# Shaping a Four-Helix Binder to a Greasy Groove with Charged Edges

The target is a DUF4143 domain-containing protein from Euryarchaeota. Its binding site poses a mixed chemical problem. Greasy and aromatic side chains, among them Met50, Val57, Phe88, Ile108, Trp111, Leu112 and Leu115, offer a surface that water covers poorly. Around them lie charged residues: Glu26, Asp30, Lys55, Lys92, Glu96, Glu97 and Lys104. A binder has to cover the first group without leaving the second unsatisfied.

The binder is a 92-residue minibinder. Structures and outcomes alike are computed, not measured: each change in binding is read from how a structure prediction model scored that variant's interface.

Target sequence: MKKFSGRVQDIGHDAENVAFLHCLIESSKDPLGKIFYWYDKNKNEVDIVMSYQSKLVPIEVKYRNSIGMKDLKGLVNFCKNYGIQSAFVVTKSMLEEKYVDDVKITFIPLWLFLLAY

Starting design, the first lead: SKRFELLLRIMEGGTEGLLEFLREDAKELLREKGFSEEEVEEIADLIRDELEERAEKGFQPPDNLSSPEEIRKLKEEIVDEVIEKYEEEESQ

Structure prediction before any mutation:
């Protein structure tokens, strides 16, 4: 590819790339750790799923401050499908918790996530 | 790994798990700066409160957070600001 696509000038992609890179690096340090994308036939998606010794940590990246129920659909469906009761969303500045269909969703600003380094 | 530990703390404790992890993480830096264990506990509590307050107020971090050096600089700036306030209060 002669020019970069979505790498050089896309600030919105930087947040997803940084979160993904942190998760990828950590999964590579653990022989039992895995990282994957999840999607199903109903177009539900989860950006990052970390797996460690039968524990699944689903993570969605929505780098903005306005996040609605439609943004959480894939995450919640994943949790229901795999019997998981907790997940989190990497946000721009939102720090809070809420429950959706008995799944606890924790919203964490990217900068805070990165400070736990 | 430390990031797996963070993720598990968030899964178990939500935002409290994250903030407590960050509070504990700050203690090593405070010990390196020469504070006593009593001071480390007090300042770490203040750091936790500062992080939560910034998040609630919509703090906008530097644009280049992809760099480990810039993350470290942000962390040290926040810690140093809290230390400065702590030391001002102790001198009164």
């Amino acid at each position: 590819m002669k020019k970069f696509s979505g790498r050089v000038q896309d600030i919105g992609h930087d947040a997803e790339n940084v979160a993904f890179l942190h998760c990828l690096i950590e999964s590579s340090k653990d022989p039992l750790g895995k990282i994957f994308y999840w999607y199903d036939k109903n177009k539900n998606e989860v950006d990052i799923v970390m797996s460690y010794q039968s524990k699944l940590v689903p993570i969605e990246v929505k780098y903005r401050n306005s996040i609605g129920m439609k943004d959480l659909k894939g995450l919640v469906n994943f949790c229901k499908n795999y019997g998981i009761q907790s997940a989190f969303v990497v946000t721009k500045s939102m720090l809070e918790e809420k429950y959706v269909d008995d799944v606890k969703i924790t919203f964490i600003p990217l900068w805070l996530f990165l400070l736990a380094y | 790994s430390k990031r797996f530990e963070l993720l598990l703390r968030i899964m178990e404790g939500g935002t409290e798990g994250l903030l407590e992890f960050l509070r504990e993480d700050a203690k090593e830096l405070l010990r390196e700066k020469g504070f006593s264990e009593e001071e480390v506990e007090e300042i770490a509590d203040l750091i936790r409160d500062e992080l939560e307050e910034r998040a609630e107020k919509g703090f906008q971090p530097p644009d280049n957070l992809s760099s480990p050096e810039e993350i470290r600089k942000l962390k040290e700036e926040i810690v140093d600001e809290v230390i400065e306030k702590y030391e001002e209060e102790e001198s009164q």

## Helix 1 and the strands it crosses

The first candidate carried two mutations, Phe4→Leu and Thr15→Ile. The binder's Phe4, on helix 1, lay against the target's Met50 and Tyr52. Thr15, on helix 2, touched Leu95, Glu96 and Glu97, and bonded to Glu97 through both its backbone and its side chain. The pair was predicted to be neutral, so the lead stayed as it was. Leu4 kept its contacts and added Asp30, while Ile15 lost only the side-chain hydrogen bond. The preserved packing probably made up for that loss.

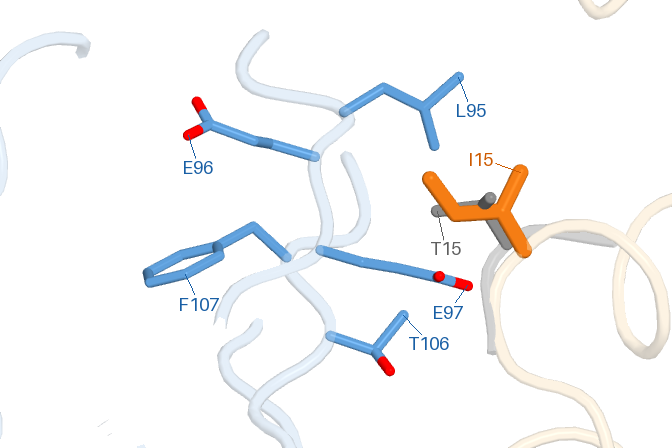
Thr15→Ile beside the target's Leu95, Glu96 and Glu97, with the old side chain in gray, the new one in orange and the target's residues in blue. Here and below, any dashes link polar atoms that lie close in one sampled model; the discussion ignores those that don't recur across predictions.

The next candidate combined Leu7→Ser, Leu51→Tyr and Asn64→Ala. Leu7, on helix 1, had covered the target's Met50, Phe88 and Phe113; Leu51, on helix 3, had covered Trp111 and Leu112; Asn64, in a loop, had no steady contact. Together they were predicted to improve binding, and this became the current lead. Ser7 now hydrogen-bonded to Tyr117 and touched Val57, Tyr51 reached Leu115 as well, and Ala64 still touched nothing. Tyr51's larger aromatic surface may have helped, but the three changes were not separated.

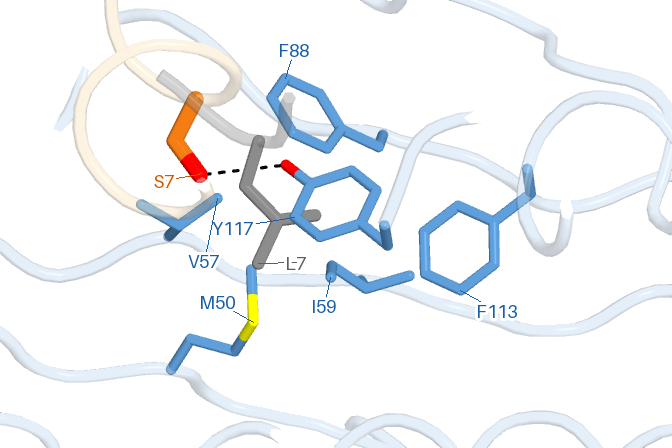
Leu7→Ser near the target's Met50, Val57, Phe88 and Tyr117.

Leu6→Tyr, Met11→Pro and Gln60→Glu followed. In the lead, Leu6 met the target's Ala116 and Tyr117. Met11 lay on Ser86 and Phe88, with a backbone hydrogen bond to Lys104, and loop residue Gln60 hydrogen-bonded to Tyr63 and to the backbone of Lys92. This candidate came out behind in the prediction and was set aside. Glu60 formed a salt bridge with Lys92, but Tyr6 found no steady partner and Pro11 met only Tyr117. The binder also shifted on the target, which blurs any assignment; proline, smaller than methionine, may have filled the space less well.

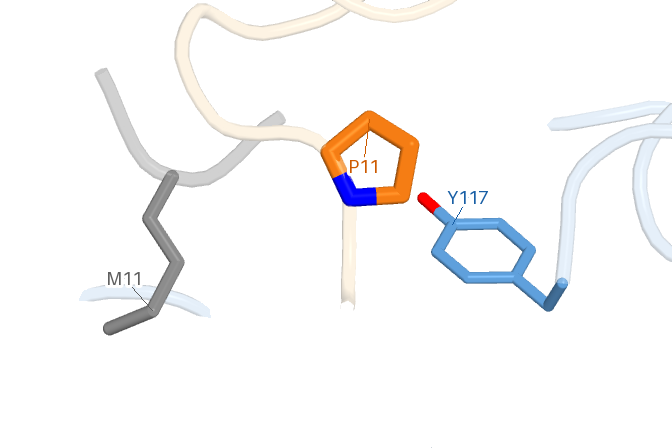
Met11→Pro near the target's Tyr117, with the old binder laid onto the new pose.

Another candidate joined Phe4→Leu, Ile10→Met and Ile71→Leu. Phe4 now touched the target's Tyr52 and Lys55, Ile10 sat among Phe88, Thr106 and Ile108, and Ile71, on helix 4, met Leu114 and Leu115. The prediction called the set neutral, and the lead was kept. Leu4 held only Tyr52, Met10 exchanged Thr106 for Tyr117, and Leu71 kept both contacts. All three swaps replaced one greasy side chain with another, which likely explains the small effect.

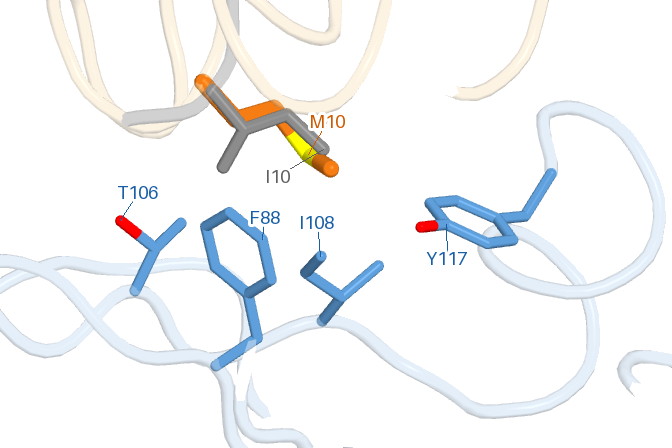
Ile10→Met near the target's Phe88, Thr106, Ile108 and Tyr117.

Gly13→Tyr and Ser66→Tyr tested the margins. Gly13, on helix 1, came only loosely near the target's Glu97 and Lys104, and Ser66, in a loop, had no steady contact. No clear change in binding was predicted, and the lead did not move. Tyr13 gained no firmer hold, and Tyr66 only grazed the target's Phe4 and Val18. The added aromatic bulk probably had too little surface to cover.

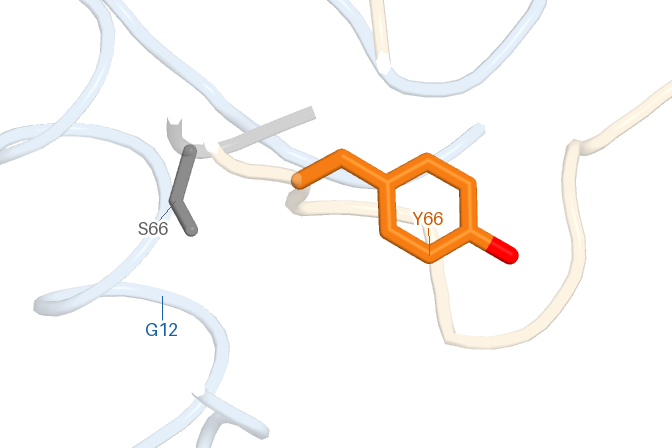
Ser66→Tyr near the target's Gly12.

## Around Trp111

Phe4→Ile, Tyr51→Gln and Ala55→Leu came together next. Phe4 touched the target's Tyr52 and Lys55, Tyr51 covered Trp111, Leu112 and Leu115, and Ala55, also on helix 3, sat on Leu95. The combination was predicted to destabilize the complex severely, and it was dropped. The model gave no trustworthy placement for this variant, so there are no new contacts to interpret. Polar glutamine in place of an aromatic ring is one plausible source of trouble, though not an isolated one.

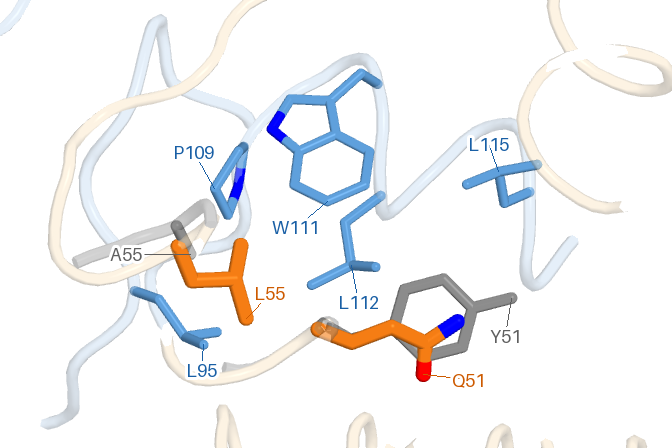
Ala55→Leu and Tyr51→Gln near the target's Leu95, Trp111, Leu112 and Leu115, with the variant laid onto the earlier design's pose.

In the candidate with Glu12→Lys, Arg54→Glu and Phe59→Ile, the lead's Glu12 had made a backbone hydrogen bond to the target's Lys104, while Arg54 and loop residue Phe59 both rested on Trp111. Binding was predicted to be greatly impaired, and the lead was retained. Lys12 kept the backbone bond and Glu54 kept Trp111, but Ile59 met Trp111 only weakly. The binder's Pro61 lost Trp111 too. Losing Phe59's aromatic ring is a likely contributor, alongside two reversals of charge.

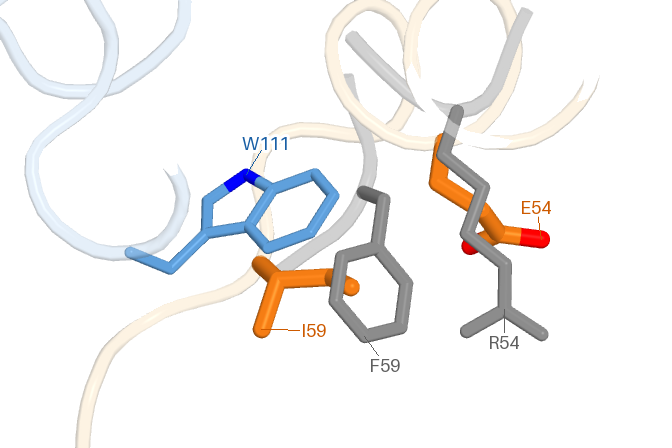
Phe59→Ile and Arg54→Glu near the target's Trp111.

Leu18→Glu, Leu19→Met and Phe59→Leu changed two helix 2 positions and the same loop. Leu18 had covered the target's Ile108 and Leu112, Leu19 had covered Leu95, and Phe59 had covered Trp111. The mutations were predicted to be strongly deleterious, and none was carried forward. Glu18 kept Ile108 but lost Leu112, Met19 gave up Leu95, and Leu59 held Trp111 only faintly. The binder shifted as well. A charged side chain against greasy Ile108 probably contributed, but the shares cannot be divided.

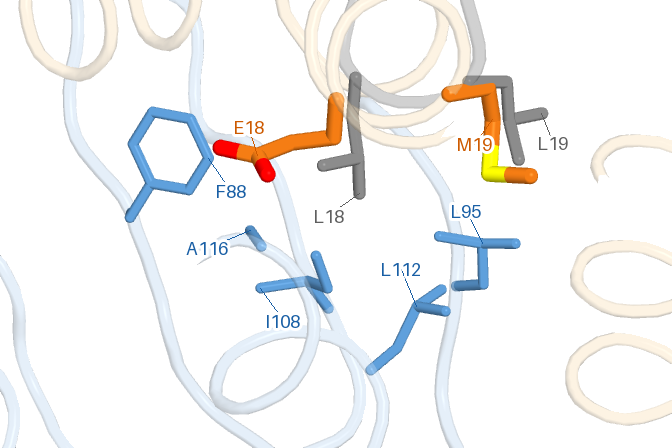
Leu18→Glu and Leu19→Met near the target's Leu95, Ile108 and Leu112.

## Helix 1, its loop end and its neighbors

Ile10→Phe was paired with Leu22→Met. Ile10 lay among the target's Phe88, Thr106 and Ile108; Leu22, on helix 2, touched Leu112 and Ala116. The pair was predicted to be neutral, leaving the lead in place. Phe10 had no steady target contact, whereas Met22 kept both of its partners and added Leu115. That gain may have offset part of the loss.

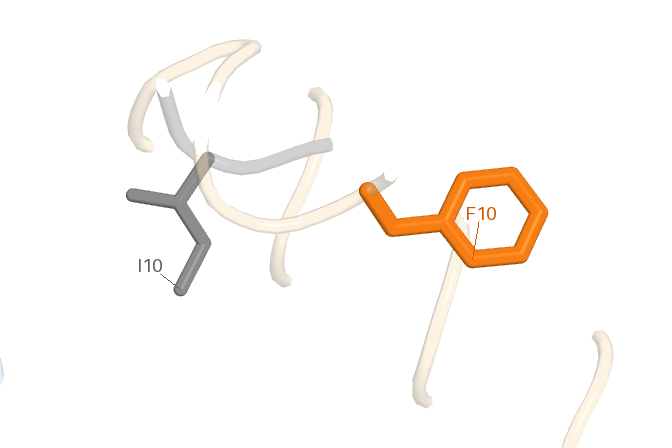
Ile10→Phe, with the old binder laid onto the new pose and no target residue close enough to be drawn.

The following candidate held Ser1→Leu and Phe21→Met. Ser1, at the binder's loop end, hydrogen-bonded to the target's Asp30, and Phe21, on helix 2, made only slight contact with Ala116. Here the prediction was for weaker binding, and the lead stood. Leu1 still reached Asp30, but through its backbone, and Met21 touched Ala116 no better than before. A greasy side chain beside charged Asp30 is a plausible mismatch.

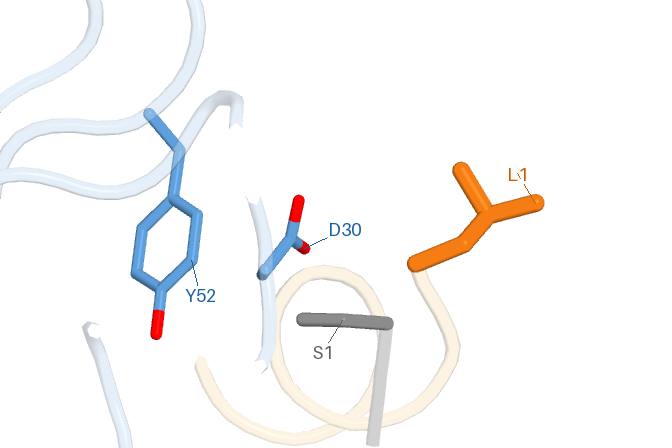
Ser1→Leu near the target's Asp30 and Tyr52.

Ser7→Pro and Met11→Arg returned to helix 1. Ser7 touched the target's Val57 and hydrogen-bonded to Tyr117; Met11 met Ser86 and Phe88, with its backbone bonded to Lys104. The candidate was predicted to bind about as well as the current lead, which was kept. Pro7 spread over Met50, Val57, Phe88 and Tyr117. Arg11's side chain bonded to the backbone of Leu56, and its own backbone bonded to Ser86. New greasy contact at position 7 probably balanced the lost hydrogen bond.

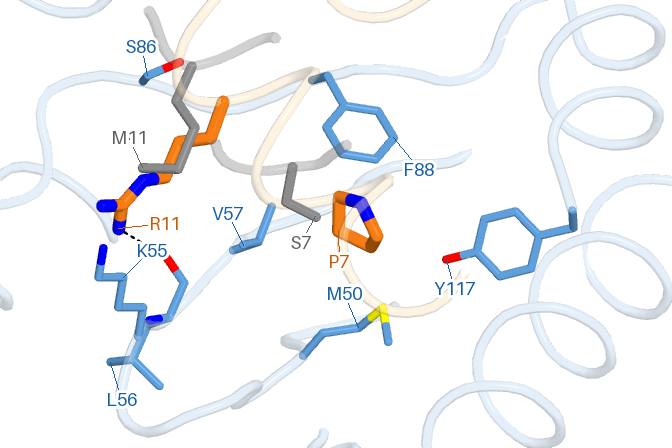
Met11→Arg and Ser7→Pro near the target's Met50, Leu56, Val57, Ser86 and Tyr117.

Arg3→Lys, Ser7→Leu and Leu18→Val were then combined. Arg3 lay by the target's Glu26, Ser27 and Tyr117 and hydrogen-bonded to the backbone of Glu26; Ser7 and Leu18 had the contacts already described. This trio, too, was predicted to be neutral, and the lead was unchanged. Lys3 stayed by Glu26 and Tyr117, Leu7 covered Met50, Val57, Phe88 and Tyr117, and Val18 kept Ile108 but not Leu112. Lysine's positive charge, still suited to Glu26, may explain part of the tolerance.

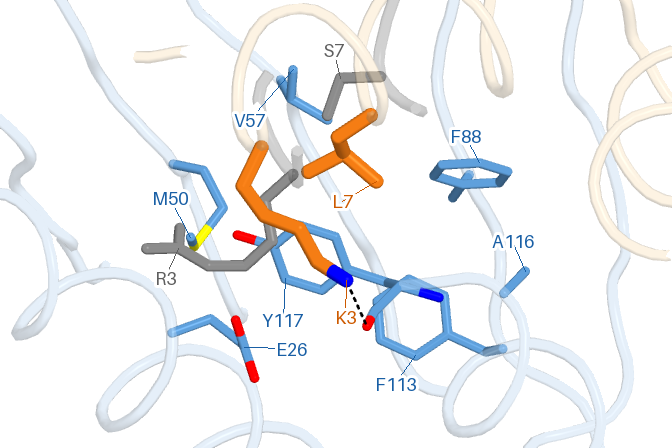
Arg3→Lys and Ser7→Leu near the target's Glu26, Met50, Val57, Phe88 and Tyr117.

Ser7→Leu appeared again, now with Glu12→Leu. Ser7 had its bond to the target's Tyr117, and Glu12 its backbone bond to Lys104. The pair was predicted to impair binding and was not adopted. Leu7 again covered Met50, Val57 and Phe88, but Leu12 only brushed Lys104 and the backbone bond was gone. Removing a negative charge near Lys104 is the likelier cause, since Leu7 had been tolerated in other company.

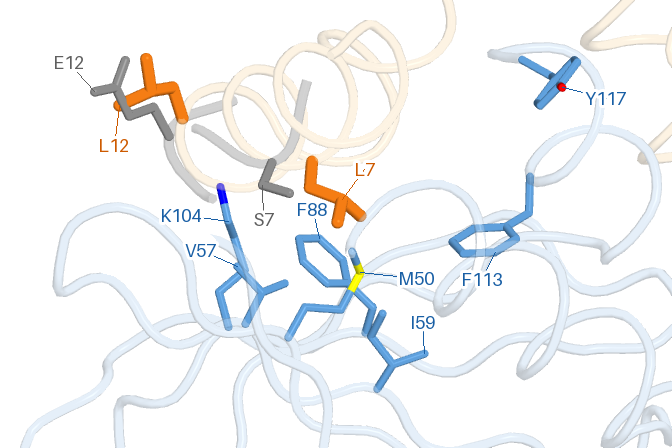
Ser7→Leu and Glu12→Leu near the target's Met50, Val57, Phe88, Lys104 and Tyr117.

Arg3→Asn joined Phe4→Leu and Thr15→Ile. Arg3 held the target's Glu26, Ser27 and Tyr117, Phe4 held Tyr52 and Lys55, and Thr15 held Leu95 and Glu96, with a backbone bond to Glu97. The outcome was predicted to be neutral, and the lead remained. Asn3 lost all steady contact, Leu4 touched Asp30 and Tyr52, and Ile15 kept its packing and backbone bond. The contacts do not show why losing Arg3's partners cost so little.

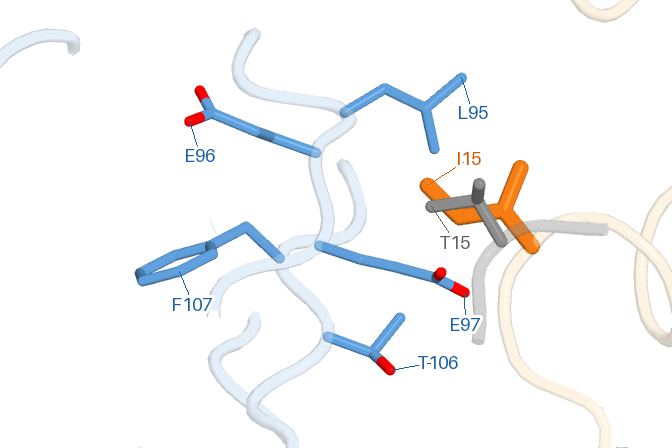
Thr15→Ile near the target's Leu95, Glu96 and Glu97.

## Helix 4 and the Leu115 edge

Leu6→Phe, Lys75→Tyr and Ile78→Lys formed another set. Leu6 met the target's Ala116 and Tyr117, Lys75, on helix 4, leaned on Leu115, and Ile78 came only slightly near Trp111. The set was predicted to be highly deleterious and was rejected. With no reliable placement, its contacts explain nothing, although Phe6's extra size may have been hard to fit.

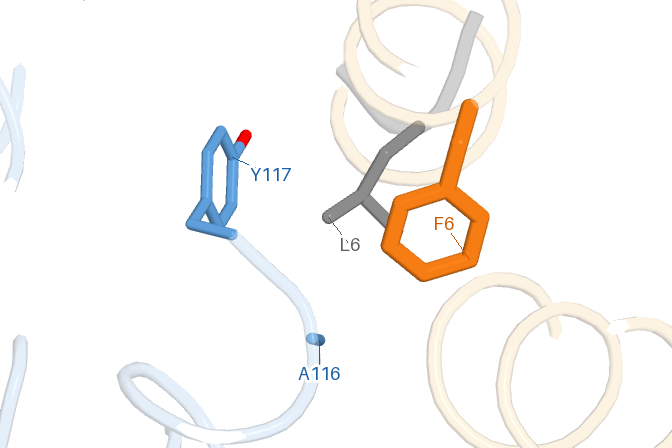
Leu6→Phe near the target's Ala116 and Tyr117, with the variant laid onto the earlier design's pose.

Leu18→Ala and Leu74→Glu were made together. Leu18 covered the target's Ile108 and Leu112, and Leu74, on helix 4, rested on Leu115. The candidate came out ahead in the prediction and became the new lead. Ala18 had only slight contact with Ile108, while Glu74 stayed against Leu115. Ser1 hydrogen-bonded to Glu26 instead of Asp30. These contacts do not account for the gain, and the two mutations were not tested apart.

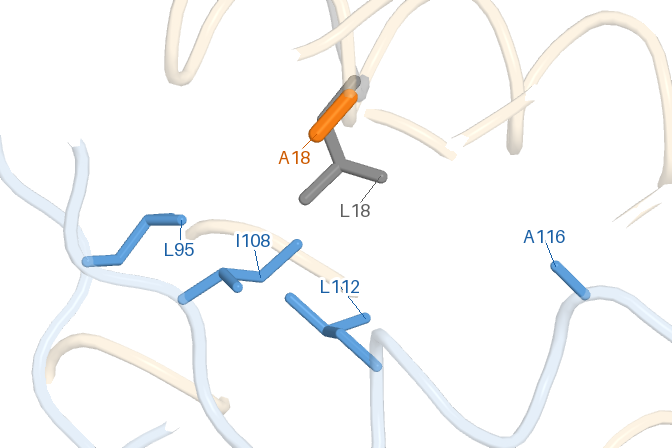
Leu18→Ala near the target's Leu95, Ile108, Leu112 and Ala116.

## The complete interface

That lead was the overall best, with a large predicted improvement over the starting design. It carries Leu7→Ser, Leu18→Ala, Leu51→Tyr, Asn64→Ala and Leu74→Glu. In its modelled complex, Arg3 and Glu12 form salt bridges with the target's Glu26 and Lys55.

Final design: SKRFELSLRIMEGGTEGALEFLREDAKELLREKGFSEEEVEEIADLIRDEYEERAEKGFQPPDALSSPEEIRKEKEEIVDEVIEKYEEEESQ

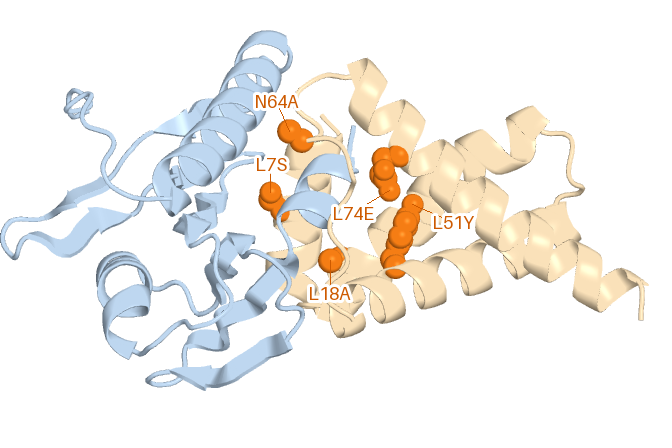
The whole final complex, with the target in pale blue, the binder in pale orange and the side chains that differ from the start as orange spheres.

## What this target wants from a binder

The predictions favor an aromatic grip on the target's Trp111: Phe59 in the loop and Tyr51 on helix 3. Both sets that removed Phe59's ring fared far worse, as did the one that put glutamine at 51, though other mutations came along each time.

Along helix 1, positions 4 and 10 favor greasy side chains, with some freedom of shape. Leu4 was neutral in three sets, and Met10 and Phe10 in one each; Ile4 appeared only in a failing set. Leucine is the safer choice at 6, where both aromatic replacements came in sets that fell behind. Position 7 accepts serine, proline or leucine in some settings. Glutamate is favored at 12, near the target's lysines, and serine at 1, near Asp30 and Glu26, but neither preference was isolated.

On helix 2, position 18 seems to favor a small, uncharged residue: alanine was in the best design, valine was tolerated, and glutamate came with a large loss. Position 15 takes threonine or isoleucine. On helix 4, glutamate at 74 is compatible with the best prediction, though its own share is unknown.

What to avoid, then, is charge facing Ile108, loss of aromatic cover on Trp111, and extra bulk at position 6.